Substitutions in a nanobody modelled against a Campylobacterota DUF1311 protein

The starting design was a 119-residue nanobody (VHH), modelled with all three CDRs against a largely helical surface of a DUF1311 domain-containing protein from Campylobacterota. All structures and binding outcomes were predicted by computer, and none was measured.

Target sequence: MKKFLLLAIVSLAFADMKTSQIVAIDAIIQTYKSRLACLENNEANFCIDKFPLDQRSDTLAKTFAMSFPKAFYASKLQRDIKILEKQKLCFGRAVSEIEAKKCFNQF

Starting nanobody: QVQLQESGGGLVQAGGSLRLSCAASGITISGSLLAWYRQTPGKQRERIAIIDSEELTGYVDSVKGRFTISRDDAKNTMYLQMNSLIPEDTAVYYCNLLKLGVTDYDEFWGRGTQVTVSS

Predicted complex (target, then binder):
């Protein structure tokens, strides 16, 4: 009984960790997609403020957008979305903590 | 240890051409934002060409149509093809690499290569 319950607890904790990572990745992807659509008709600083993530990430995004033409920020967003979508798939197919931890390093 | 090494500079007559190379070691250029800068004595370093990981390019007006930036990620090398050179192109040329993370970036510079265009 104790061994079976311990195995069940470890399995649930791993499934919760995967779900938490996938949900967090999806939230970032949706924010970046919203910024991309916004950039078609707006300046980068406006789009970052309209669709925020967190203060550190948004400060870095604004610094990049001030240093480079708008098209390069749009290109960076598209690249980051592709990376994050690959990370999401990596977590979705991972069957162990070792495999899941590789998803952070692979991209 | 990250190193960027420029090559291909030298003396060339006006109207001539040069091809600069920037070979990276200790880091892959794949996924990075790459640029060429140039500097003349007494002036600030100027970004003249830029290329991202999707090969989107940008140029300053003074070099548009004459210079072409390119990348070969398999060779870990960036290039600048410089055509129709004029004496005003005389400068030290630097390669620049921005390694872009989702939440951060690191910046690296080459040591520079001299280009001298004689009239």
């Amino acid at each position: 009984m104790k061994k079976f319950l311990l195995l069940a607890i470890v399995s649930l904790a791993f499934a919760d960790m995967k779900t938490s990572q996938i949900v967090a990745i999806d939230a970032i992807i949706q924010t970046y997609k919203s910024r991309l659509a916004c950039l078609e008709n707006n300046e980068a600083n406006f789009c970052i403020d309209k669709f925020p993530l967190d203060q550190r990430s948004d400060t870095l995004a604004k610094t990049f957008a001030m240093s480079f033409p708008k098209a390069f920020y749009a290109s960076k967003l598209q690249r980051d979305i592709k990376i994050l979508e690959k990370q999401k798939l990596c977590f979705g197919r991972a069957v162990s903590e070792i495999e899941a931890k590789k998803c952070f390093n692979q991209f | 240890q990250v190193q960027l090494q420029e090559s291909g500079g030298g003396l060339v007559q006006a109207g001539g051409s040069l091809r600069l190379s920037c070979a990276a070691s200790g880091i892959t250029i794949s996924g990075s934002l790459l640029a060429w800068y140039r500097q003349t004595p007494g002036k600030q370093r100027e970004r003249i060409a830029i290329i991202d990981s999707e090969e989107l390019t940008g140029y300053v007006d003074s070099v548009k149509g004459r210079f072409t930036i390119s990348r070969d990620d398999a060779k870990n090398t960036m290039y600048l093809q410089m055509n129709s050179l004029i004496p005003e192109d005389t400068a030290v040329y630097y390669c620049n690499l921005l390694k872009l993370g989702v939440t951060d970036y690191d910046e690296f510079w080459g040591r520079g290569t001299q280009v001298t265009v004689s009239s």

Residues are numbered sequentially along each chain, without an antibody numbering scheme, and all substitutions were in the nanobody. Its L33, I50, L56, L98 and L100 together covered an aromatic patch formed by target F64, F68 and F72. Nanobody D52 hydrogen-bonded to target S75, framework R47 to the target S67 backbone, and the G31 and L100 backbones to target R79. In CDR3, V102 met target Y32 and D80, and Y105 lay against target L60. This design was the first template, the running best from which mutants were made and against which they were compared.

1. I50F left predicted binding essentially unchanged. In CDR2, isoleucine had rested against target F68 and F72. Phenylalanine kept those contacts and reached target P69, so there appeared to be room for a ring but little benefit from it. The template was retained.

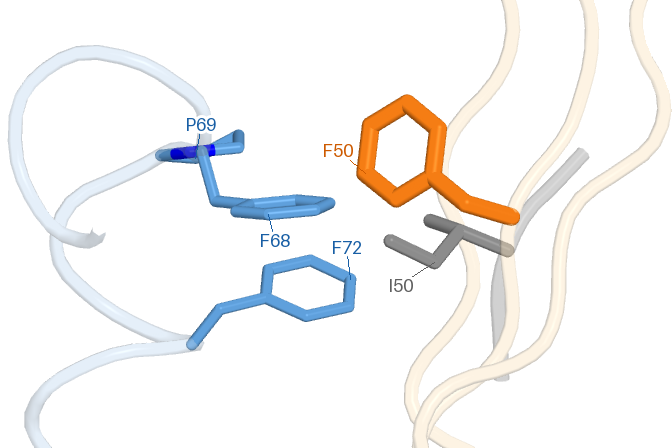
I50F beside target F68, P69 and F72, with the old side chain gray, the new one orange and target residues blue. Each close-up shows one of several predicted models, with close polar atoms joined by dashes; the description keeps to bonds found in a majority of the models.

2. With D52F/L100P/V102P, predicted affinity fell sharply, and no reliable binding pose emerged. Phenylalanine could not reproduce the hydrogen bond from D52 to target S75. The prolines may also have distorted CDR3, where L100 had engaged target F64, K76 and R79, and V102 had met target Y32 and D80.

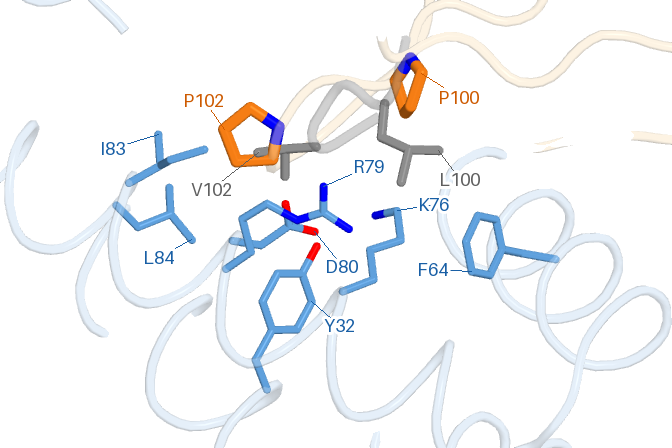
V102P and L100P with target Y32, F64, K76, R79 and D80.

3. E54Q/L56Y was a far poorer predicted binder and could not be placed with confidence. Both positions lay in CDR2, where E54 had only grazed target S75 but L56 had fitted against target A71 and F72. Tyrosine may have been too bulky there, although neither substitution was tested alone.

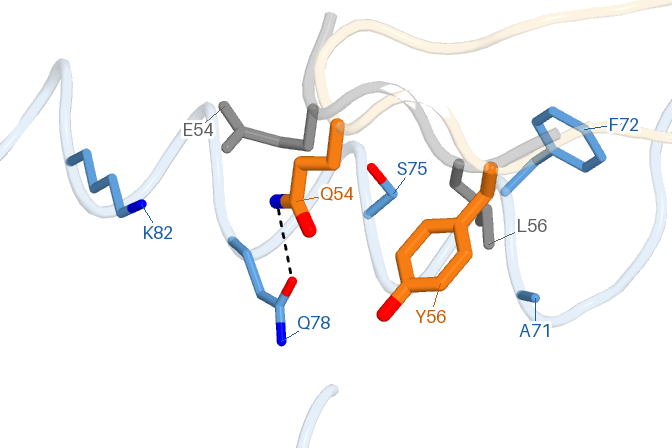
L56Y and E54Q with target A71, F72 and S75.

4. Predicted affinity decreased with D52E/T57L/L100I. The longer glutamate kept the contacts with target F72 and S75 and added a salt bridge to target R79, while position 57 stayed peripheral. However, the backbone hydrogen bonds from positions 31 and 100 to R79 disappeared, as did the V102 contact with target Y32. The salt bridge apparently did not compensate.

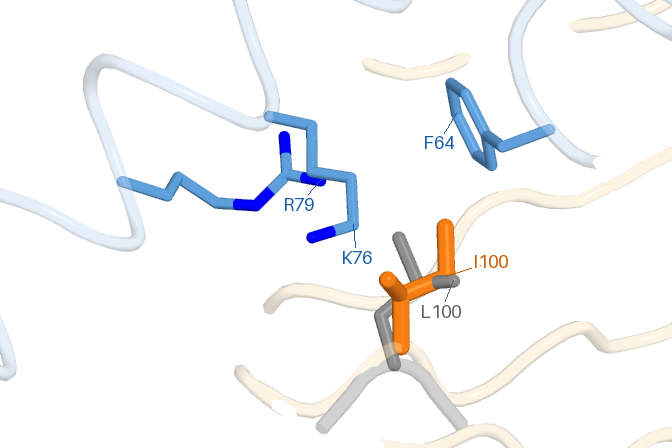
L100I with target F64, K76 and R79.

5. D52F/S53N was predicted to bind more weakly, and its pose shifted. F52 lay against target F64 and F68 instead of F72 and S75, while N53 lost serine's marginal contact with target R79. Nanobody L33 left target F64 and F72, and G31 lost its hydrogen bond. A polar side chain at 52 may have helped hold the original orientation.

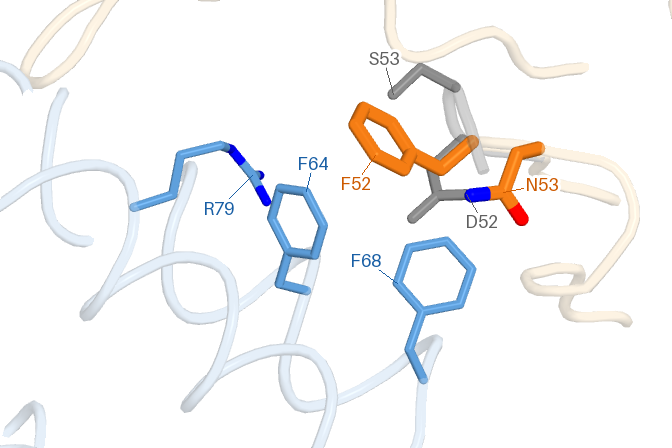
D52F and S53N with target F64, F68 and R79, the old binder laid onto the new pose.

6. L98D alone greatly reduced predicted binding, leaving no dependable pose. This CDR3 leucine had sat against target F68. Aspartate probably failed because it put a charge, costly to strip of water, against a nonpolar ring.

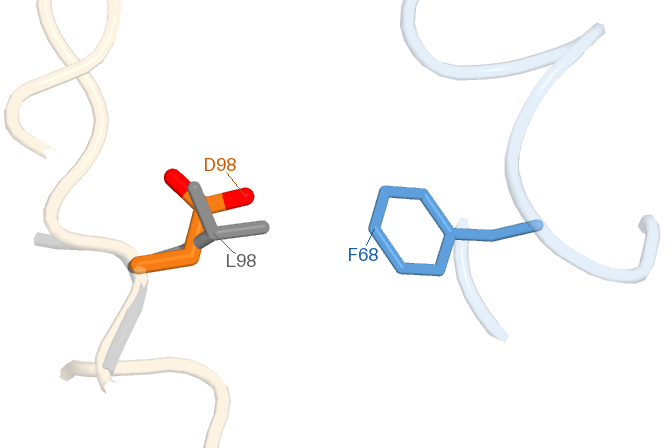
L98D with target F68, the mutant laid onto the template's pose.

7. For D52H/E54W/L100Q, predicted affinity dropped steeply and the model found no convincing complex. Glutamine made polar a side chain that had contacted target F64 and K76, while rings replaced both CDR2 acids near target S75. Any of these changes could have contributed.

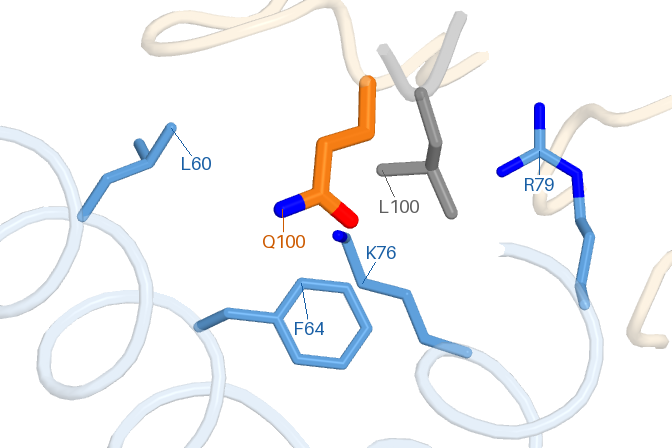
L100Q with target L60, F64, K76 and R79, the mutant laid onto the template's pose.

8. T103L increased predicted affinity. Threonine in CDR3 had only brushed target L60, whereas leucine settled against target S57, and the nearby G101 backbone gained a hydrogen bond to target K76. The longer nonpolar side chain may have seated the loop more fully. This mutant became the template.

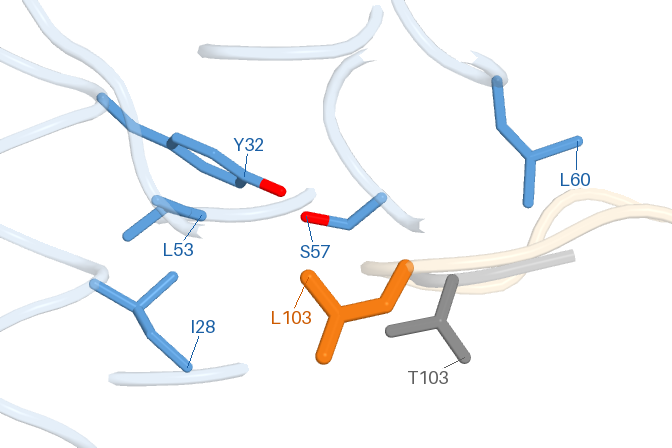
T103L with target I28, Y32, L53, S57 and L60.

9. Predicted binding was reduced by D52N/L103T/D104I. Asparagine preserved aspartate's contacts with target F72 and S75, but restoring threonine removed the contact with target S57. Isoleucine at 104, previously marginal to target L60, found no steady partner. Loss of L103 was a plausible cause, given mutant 8, and the template was kept.

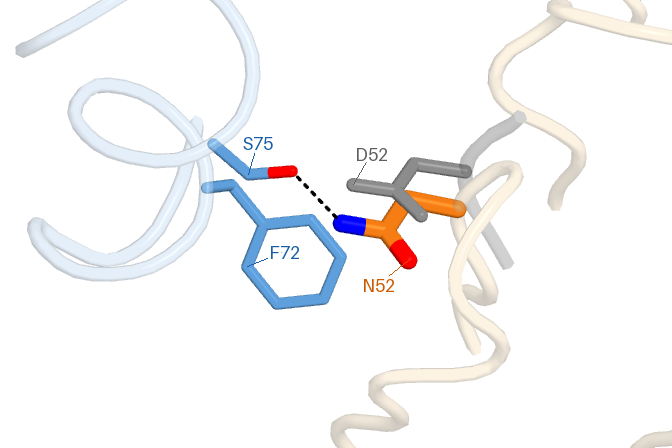
D52N with target F72 and S75.

10. L33F/G58I/Y105S was predicted to bind much more weakly. In CDR1, F33 met the same target phenylalanines as leucine, and in CDR2, I58 added contacts with target P69 and F72. Serine at 105, however, gave up the template's contact with target F64 and scarcely reached target L60. Losing that large side chain may have outweighed the additions.

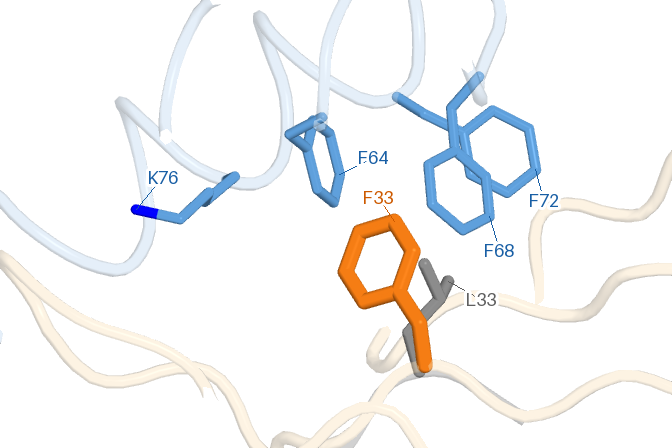
L33F with target F64, F68, F72 and K76.

11. A large fall in predicted affinity followed D52H/S53Q/L103I, and no pose was well supported. Histidine again replaced the partner of target S75, glutamine enlarged a residue near target R79, and isoleucine reshaped the side chain facing target S57. D52H was shared with mutant 7, which cast suspicion on it without isolating it.

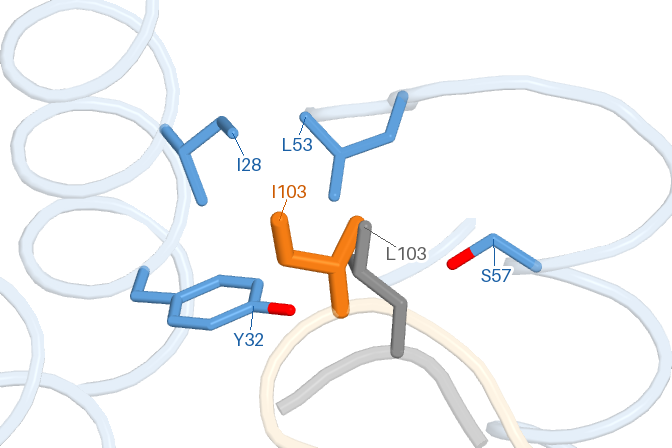
L103I with target I28, Y32, L53 and S57.

12. D52N/S53G/Y105W was predicted to bind more tightly. N52 retained the contacts with target F72 and S75, and G53 made no steady contact. Where tyrosine had met target F64, tryptophan lay against target L60 and T63 and hydrogen-bonded to the L60 backbone. Its broad ring and NH donor offered a plausible, though unisolated, explanation. All three substitutions entered the template.

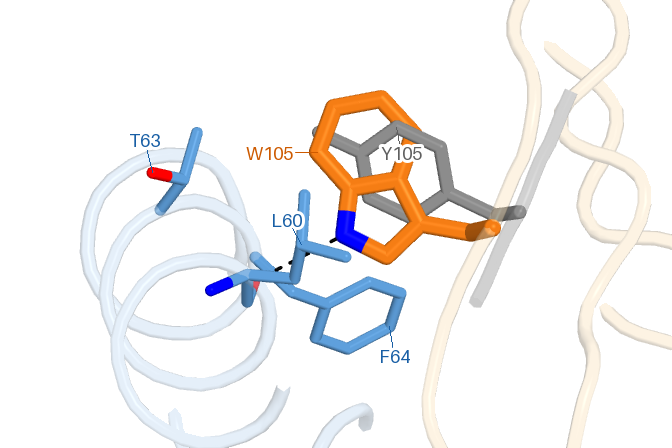
Y105W with target L60, T63 and F64.

13. With N52W/G101E, predicted binding was much reduced. Tryptophan spread across target F72, S75, K76 and R79 but lost the S75 hydrogen bond. E101 formed no salt bridge to target K76 and lost glycine's backbone hydrogen bond to it. Nanobody L100 also left K76, and V102 lost target Y32 while gaining I83, suggesting a disturbed CDR3.

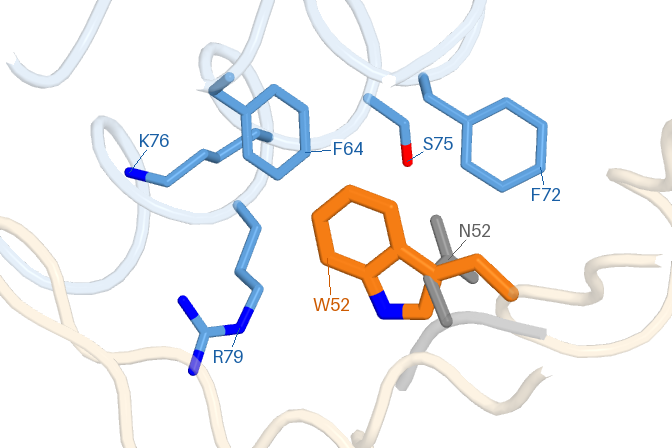
N52W with target F64, F72, S75, K76 and R79.

14. Predicted affinity rose with I50Y/N52D. Tyrosine added target P69 to the F68 and F72 contacts, and aspartate kept the S75 hydrogen bond. Elsewhere, L33 lost target F72 and V102 lost a backbone hydrogen bond to target K76. Because I50F had reached P69 without benefit, the contacts did not clearly explain the gain. Both substitutions were carried forward.

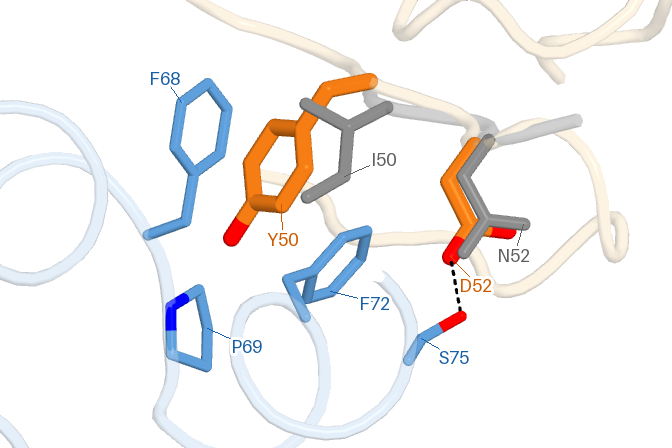
I50Y and N52D with target F68, P69, F72 and S75.

15. L33F/Y50I/L98I improved predicted binding and became the template. F33 kept target F64 and exchanged F68 for F72, S75 and K76. I50 gave up target P69, which R47 picked up, and I98 held target F68 but released F64. W105 also gained a hydrogen bond to target T63. Since L33F had appeared in the much poorer mutant 10, the gain may have reflected joint repacking of the aromatic patch.

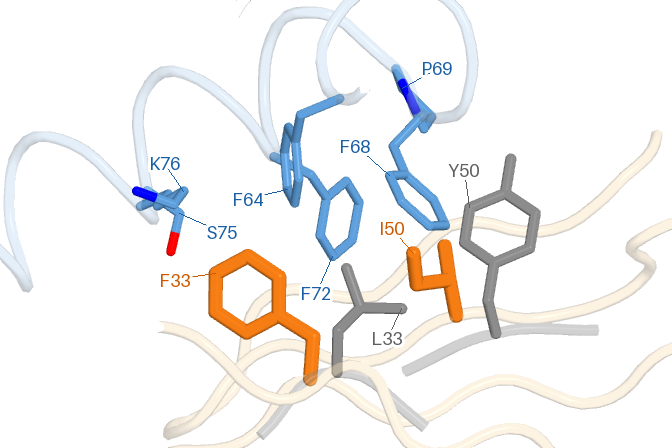
L33F and Y50I with target F64, F68, P69, F72, S75 and K76.

16. F33M had about the same predicted affinity as the template. Methionine contacted target F64, F68 and F72, relinquishing S75 and K76. A flexible nonpolar chain thus appeared to serve as well as a ring, and the template was retained.

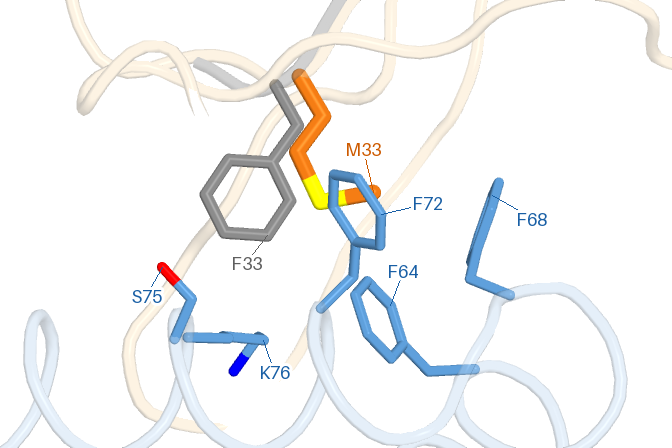
F33M with target F64, F68, F72, S75 and K76.

The best design was mutant 15, which carried L33F/S53G/L98I/T103L/Y105W relative to the start. It was a far better predicted binder, with a confidently modelled interface.

Final nanobody: QVQLQESGGGLVQAGGSLRLSCAASGITISGSFLAWYRQTPGKQRERIAIIDGEELTGYVDSVKGRFTISRDDAKNTMYLQMNSLIPEDTAVYYCNLIKLGVLDWDEFWGRGTQVTVSS

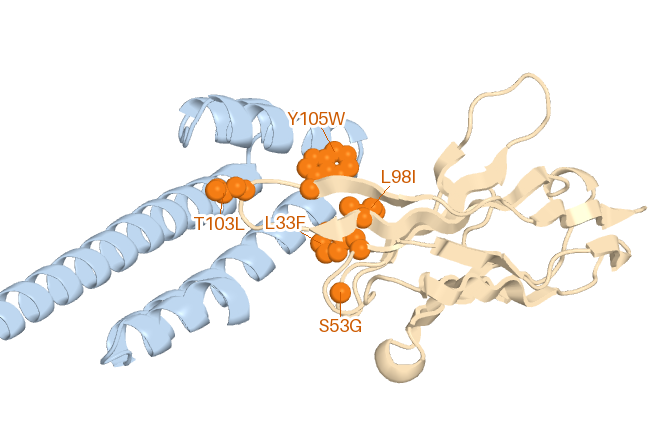
The final complex, with the target pale blue, the nanobody pale orange and side chains differing from the start as orange spheres.

For this target, the predictions favored nonpolar cover over its F64, F68 and F72. On the nanobody, that meant phenylalanine or methionine at 33, isoleucine or an aromatic at 50, leucine at 56 and 100, and leucine or isoleucine at 98. Position 52 was best served by aspartate or asparagine hydrogen-bonded to target S75. In CDR3, the predictions favored leucine at 103 against target S57 and tryptophan at 105 along target L60 and T63. The best design also held backbone hydrogen bonds from G31 and L100 to target R79, G101 to target K76, and V102 to target Y32, with R47 bonded to the target S67 backbone.

The clearest change to avoid was aspartate at 98. Rings at 52, tyrosine at 56, replacements of L100, G101 or V102, and serine at 105 occurred only in poorer predicted binders, although always alongside other substitutions.